# Shaping a nanobody against an Alicyclobacillus cupredoxin domain

An arginine stands out among the valines, leucines and small polar residues on one largely β-strand face of the target, a cupredoxin domain-containing protein from Alicyclobacillus. The binder aimed at this face is a nanobody. All structures and binding outcomes here are computed, not measured.

Target sequence: MKRWTIRTLPAALTVGAAFAGVLWPAAPTQAQPQSRTVNVTITDSGFIPNQVLALVNAPITLNITNQGHQVHEFAIPYYRIYTADLQPGQKSTVSFSPWTAGQFDMISDPSGTNQPEFTGKFIVTDQK

Starting nanobody: EVQLVESGGGLVQAGGSLRLSCVASGIISDDSVLAWYRQPPGNERDWVATIIDGETLYADSVKGRFTVSRDNAKNTLYLQMNSLEPEDTATYYCWDQDSNIWGQGTLVTVSS

Residues are numbered sequentially along each chain, not by an antibody scheme. Each variant is compared with the working design, the best one so far.

## Q97V

The binder's Q97, in CDR3, rests on target V38 and hydrogen-bonds to the backbone of target L53. Does Q97V do anything to predicted binding?

Yes, it weakens it greatly, and the mutation is dropped. No reliable bound arrangement emerges. Valine is shorter and has no polar tip, so the likely cost is the hydrogen bond to the target's backbone.

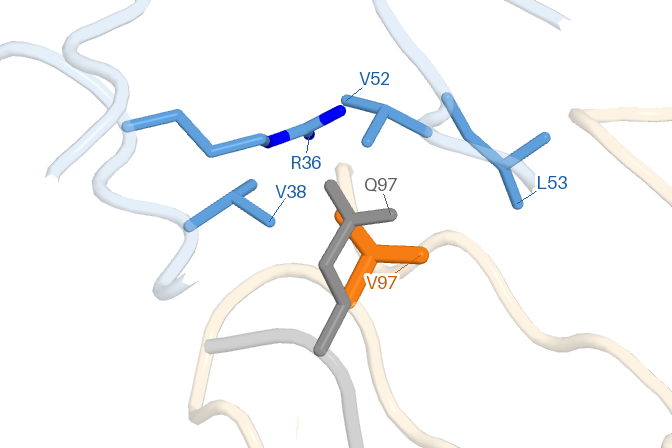
Q97V beside target R36, V38, V52 and L53, with the old side chain in gray, the new one in orange and target residues in blue. In every panel, a dashed line is a polar contact in that particular model; a bond that most other predictions lack is treated as absent in the text.

## S32D

S32, in the binder's CDR1, has no lasting contact with the target. Is this binder improved by S32D?

It appears so: predicted binding is stronger, and D32 enters the working design. The aspartate makes no lasting contact either, so contacts do not explain the gain. Longer-range attraction to the target's arginines is one possibility.

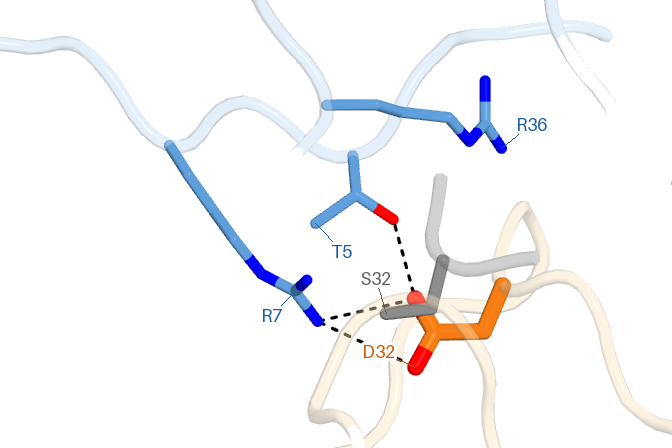
S32D with target T5, R7 and R36.

## D98L

The binder's D98, in CDR3, forms a salt bridge with target R36. Would D98L be considered an affinity-maturing change?

No, it sharply erodes predicted affinity and is discarded. The variant has no dependable pose. Leucine is close to aspartate in size but uncharged, which suggests that R36 needs an acidic partner.

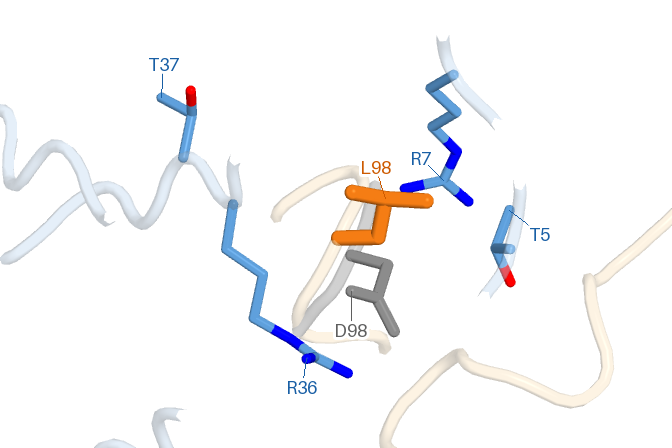
D98L, laid onto the earlier design's pose, with target T5, R7, R36 and T37.

## D98Y

Another mutation replaces the same partner of target R36 with an aromatic residue. Could D98Y give the binder a tighter hold on the target?

No, the modelled hold is far looser, so D98 stays. Again no convincing complex forms. Tyrosine can stack against arginine, but that possibility apparently cannot replace the charge pair.

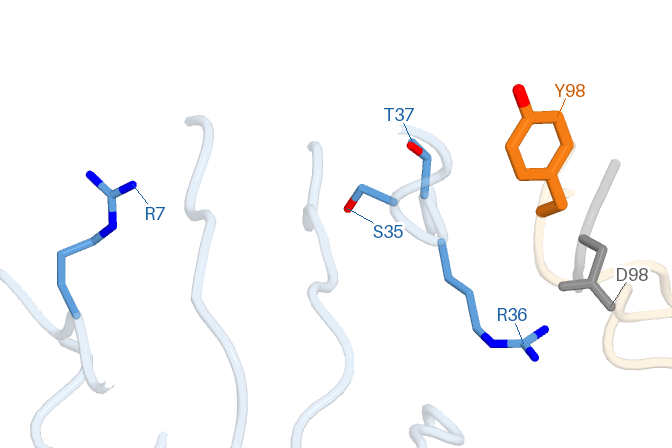
D98Y with target R7, S35, R36 and T37.

## N100Y

N100, in the binder's CDR3, lies against target V38 and N39 and hydrogen-bonds to the backbone of T37 and N39. Is the N100Y variant worth synthesizing if the goal is tighter binding?

No, it is predicted to bind much worse and is set aside. Its placement on the target becomes uncertain. An amide can both donate and accept hydrogen bonds along a strand, a fit that a bulky ring probably cannot reproduce.

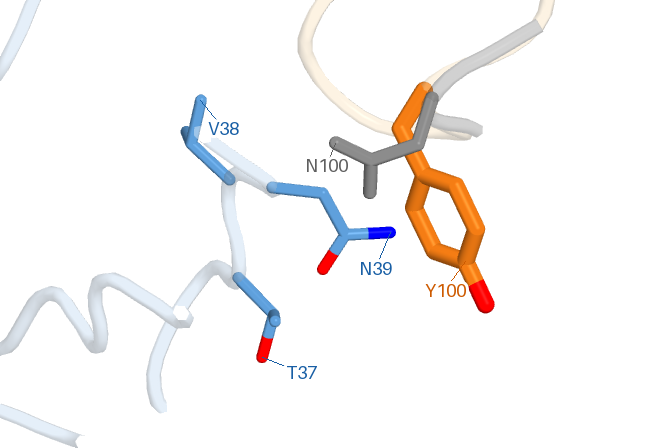
N100Y with target T37, V38 and N39.

## S99A

The binder's S99 sits between those two CDR3 positions without steadily touching the target. Will the target be bound less tightly after S99A?

No, about equally tightly in the prediction, and the working design keeps serine. Alanine also stays clear of the target, so the hydroxyl seems to contribute little.

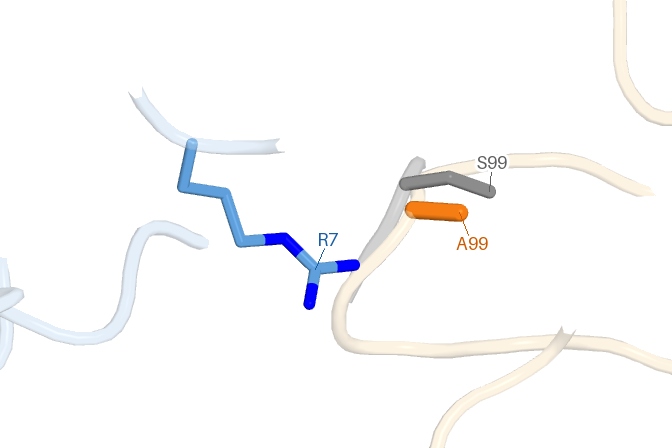
S99A with target R7.

## D31G

D31, in the binder's CDR1, only grazes target R36. Does D31G make any difference to binding?

Not really: it is predicted to be neutral and is not adopted. G31 hydrogen-bonds to R36 through its own backbone, which may offset the loss of a negative charge nearby.

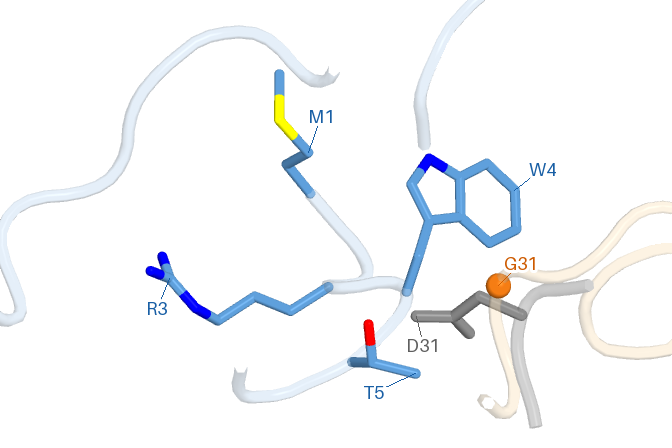
D31G with target M1, R3, W4 and T5.

## D32F

The binder's D32 makes no persistent contact with the target. Is the design improved by D32F?

It appears not; predicted binding worsens greatly, and D32 remains. No trustworthy pose is found, and there is no lost contact at this position to blame. Since serine and aspartate are both tolerated, a large hydrophobic ring may disturb the loop.

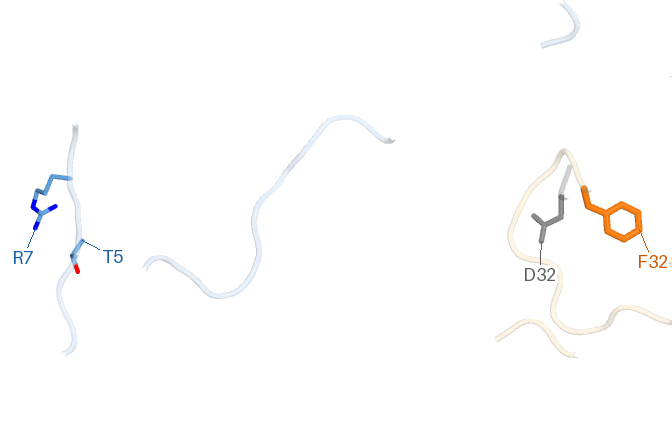
D32F with target T5 and R7.

## I52L

I52, in the binder's CDR2, packs against target L53. Would I52L count as an affinity-maturing change?

Yes, it raises predicted affinity, and L52 joins D32 in the working design. Leucine reaches both L53 and L55 of the target, while binder W47 gains contact with target K121. Moving the side chain's branch away from the backbone may let CDR2 settle more comfortably on this hydrophobic patch.

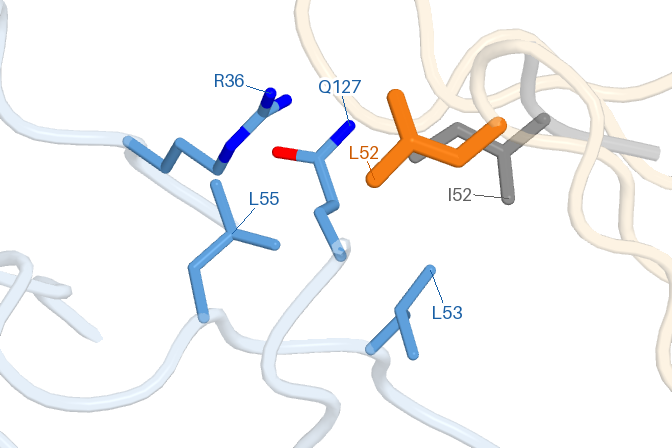
I52L with target R36, L53, L55 and Q127.

## D98Y alongside L52

With L52 in place, binder D98 still pairs with target R36. Could D98Y tighten the hold in this setting?

No, the predicted hold is much looser, and the mutation is left behind. A pose does form, but Y98 finds no steady partner and binder W47 loses target K121. The missing salt bridge is again the likely cause.

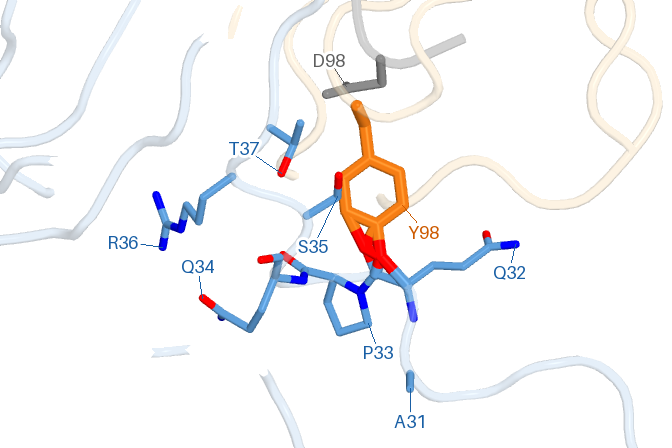
D98Y with target residues A31 through T37, including R36.

## S99Y

The binder's S99 still has no regular contact with the target. Is S99Y worth making for tighter binding?

No, it is expected to bind far worse, so serine stays. Y99 gains no stable contact, and binder W47 slips off target K121. Because alanine is tolerated here, the trouble is probably bulk that unsettles CDR3.

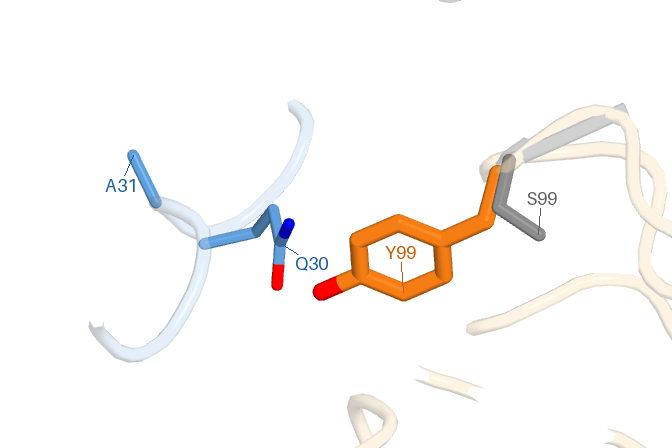
S99Y, with the old binder laid onto the new pose, near target Q30 and A31.

## N100Q

Binder N100 packs against target V38 and N39 and bonds to the backbone of T37 and N39. Will the target be bound less tightly after N100Q?

No, more tightly according to the prediction, and Q100 is carried forward. It keeps the packing and the bond to N39's backbone, though not the one to T37. Binder E44 also loses its packing on target S45, and binder W102 on target P49. These contacts do not account for the gain, although the longer amide may meet the strand with less strain.

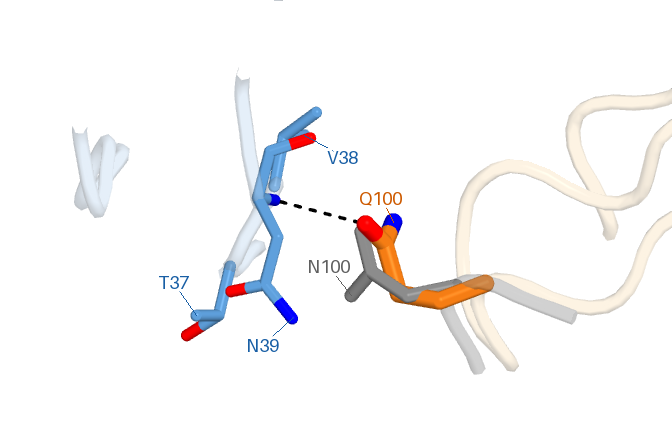
N100Q with target T37, V38 and N39.

## L52G

In the working design, binder L52 now rests on target L53. Does L52G do anything to predicted binding?

Yes, it strengthens it, and G52 joins D32 and Q100. Glycine hardly touches L53, but the neighbouring binder residue D53 now forms a salt bridge with target R36 and packs on target L53 and L55. Hydrogen bonds from binder D31, E44 and E55 to target R36, S45 and T125, respectively, are lost. Glycine probably supplies the room or flexibility that brings D53 into place, and this seems to outweigh the losses.

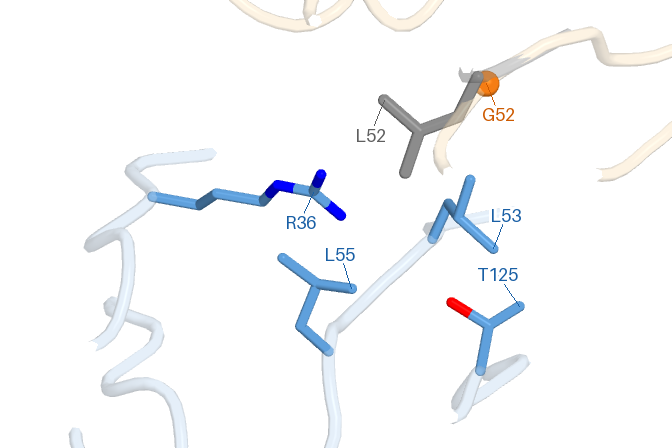
L52G with target R36, L53, L55 and T125.

## G52I

The binder's G52 only brushes target L53. Is this binder improved by G52I, which restores the starting residue?

It appears not; predicted binding worsens, and glycine is retained. I52 packs on target L53, but binder D53 loses its salt bridge and its packing, and target R36 pairs with binder D98 instead. The D53 arrangement seems to be worth more than direct packing from position 52.

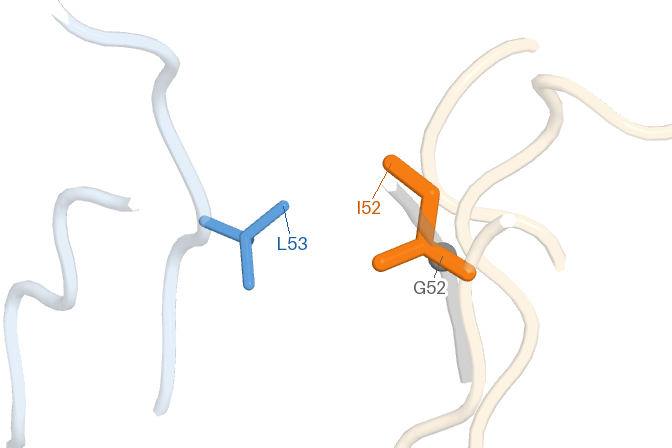
G52I with target L53.

## Q97D

Binder Q97 still lies on target V38 and bonds to the backbone of target L53. Would Q97D be considered an affinity-maturing change?

No, predicted affinity falls steeply, and Q97 stays. D97 forms a salt bridge with target R36, but the binder shifts. Its D53 loses R36, and its W47 and T50 lose their hydrogen bonds to target Q51. Like valine, aspartate is short and lacks a side-chain donor for a backbone carbonyl, so glutamine probably holds the binder in register. A new salt bridge does not make up for that.

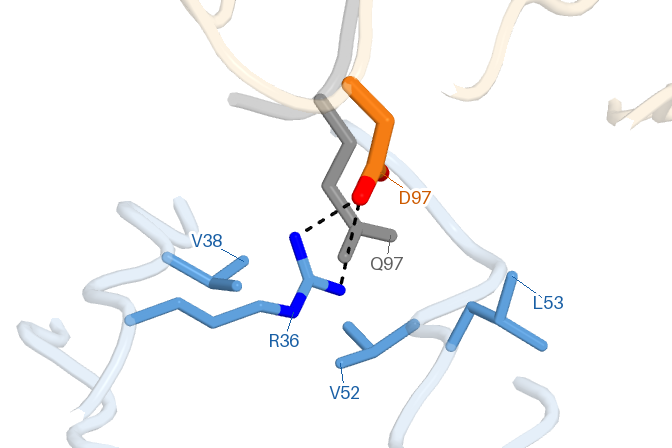
Q97D with target R36, V38, V52 and L53.

## G52V

Valine offers a smaller branched side chain than isoleucine where binder G52 skims target L53. Could G52V give a tighter hold?

No, the computed hold is looser, and G52 remains. V52 packs on target L53, binder W47 gains target I123, and binder D98 pairs with target R36. Yet binder D53 again loses R36, L53 and L55, suggesting that even a modest branched side chain keeps it from its place.

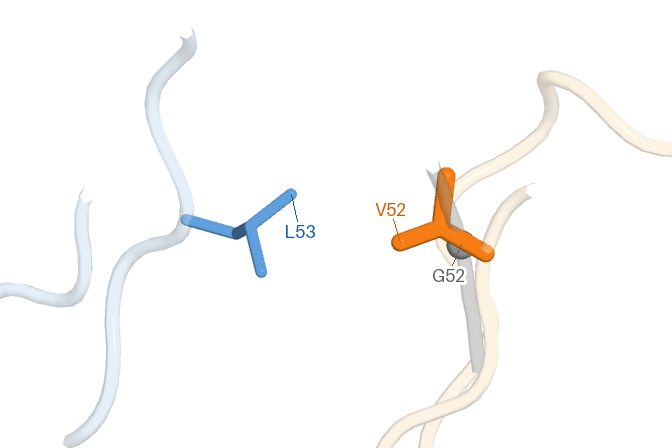
G52V with target L53.

## L57Y

L57, in the binder's CDR2, packs against target I123. Is the L57Y variant worth synthesizing for tighter binding?

Probably not; predicted binding looks unchanged, and leucine is kept. Y57 touches target L53 and I123 and hydrogen-bonds to T125, while binder W47 also reaches I123. However, binder D53 gives up its packing on L53 and L55 and its own bond to T125. The ring seems to trade one set of contacts for another.

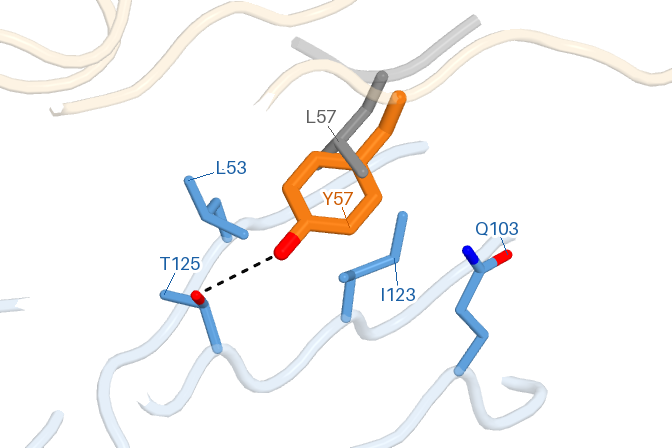
L57Y with target L53, Q103, I123 and T125.

## Q100I

Binder Q100 now packs on target V38 and N39 and hydrogen-bonds to the backbone of T37 and N39, with a further bond to N39. Will the target be bound less tightly after Q100I?

Yes, far less tightly in the prediction, and the mutation is rejected. No credible pose remains. Isoleucine's side chain cannot hydrogen-bond, which, together with the tyrosine result, points to a need for an amide here.

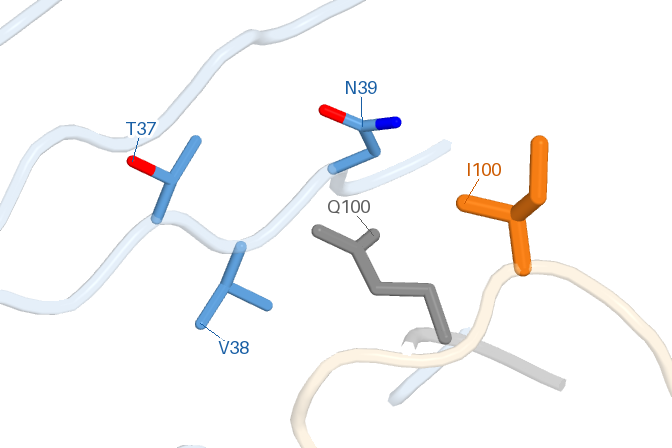
Q100I, laid onto the earlier design's pose, with target T37, V38 and N39.

## The resulting design

The best design carries S32D, I52G (reached by way of leucine) and N100Q. It is predicted to bind far better than the starting nanobody, with a confidently modelled interface.

Final nanobody: EVQLVESGGGLVQAGGSLRLSCVASGIISDDDVLAWYRQPPGNERDWVATIGDGETLYADSVKGRFTVSRDNAKNTLYLQMNSLEPEDTATYYCWDQDSQIWGQGTLVTVSS

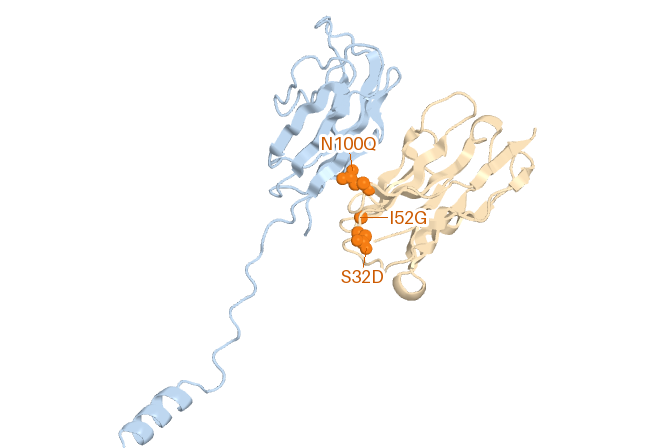
The whole final complex, with the target in pale blue, the binder in pale orange and side chains that differ from the start as orange spheres.

## What this target wants from a binder

The predictions favor amides that meet the target's backbone: glutamine at binder position 97, against V38 and L53, and glutamine ahead of asparagine at 100, along T37 to N39. They also favor an acidic partner for target R36. Binder D98 fills that role in the earlier designs, and D53 does so in the final one, where glycine at 52 appears to let it reach.

Around these anchors, binder V33 covers target L53, L57 covers I123, and W95 covers V38 and P49. Binder Y37, D46, W47 and T50 engage target P49 to Q51, though their importance is not tested by mutation.

The predictions favor aspartate at binder position 32 and a small residue at 99. They argue against aromatic rings at 32, 98, 99 and 100, hydrophobic replacements for the amides or D98, an acid at 97, and branched side chains at 52. Added contacts are not enough in themselves, because they can displace others that serve the binder as well or better.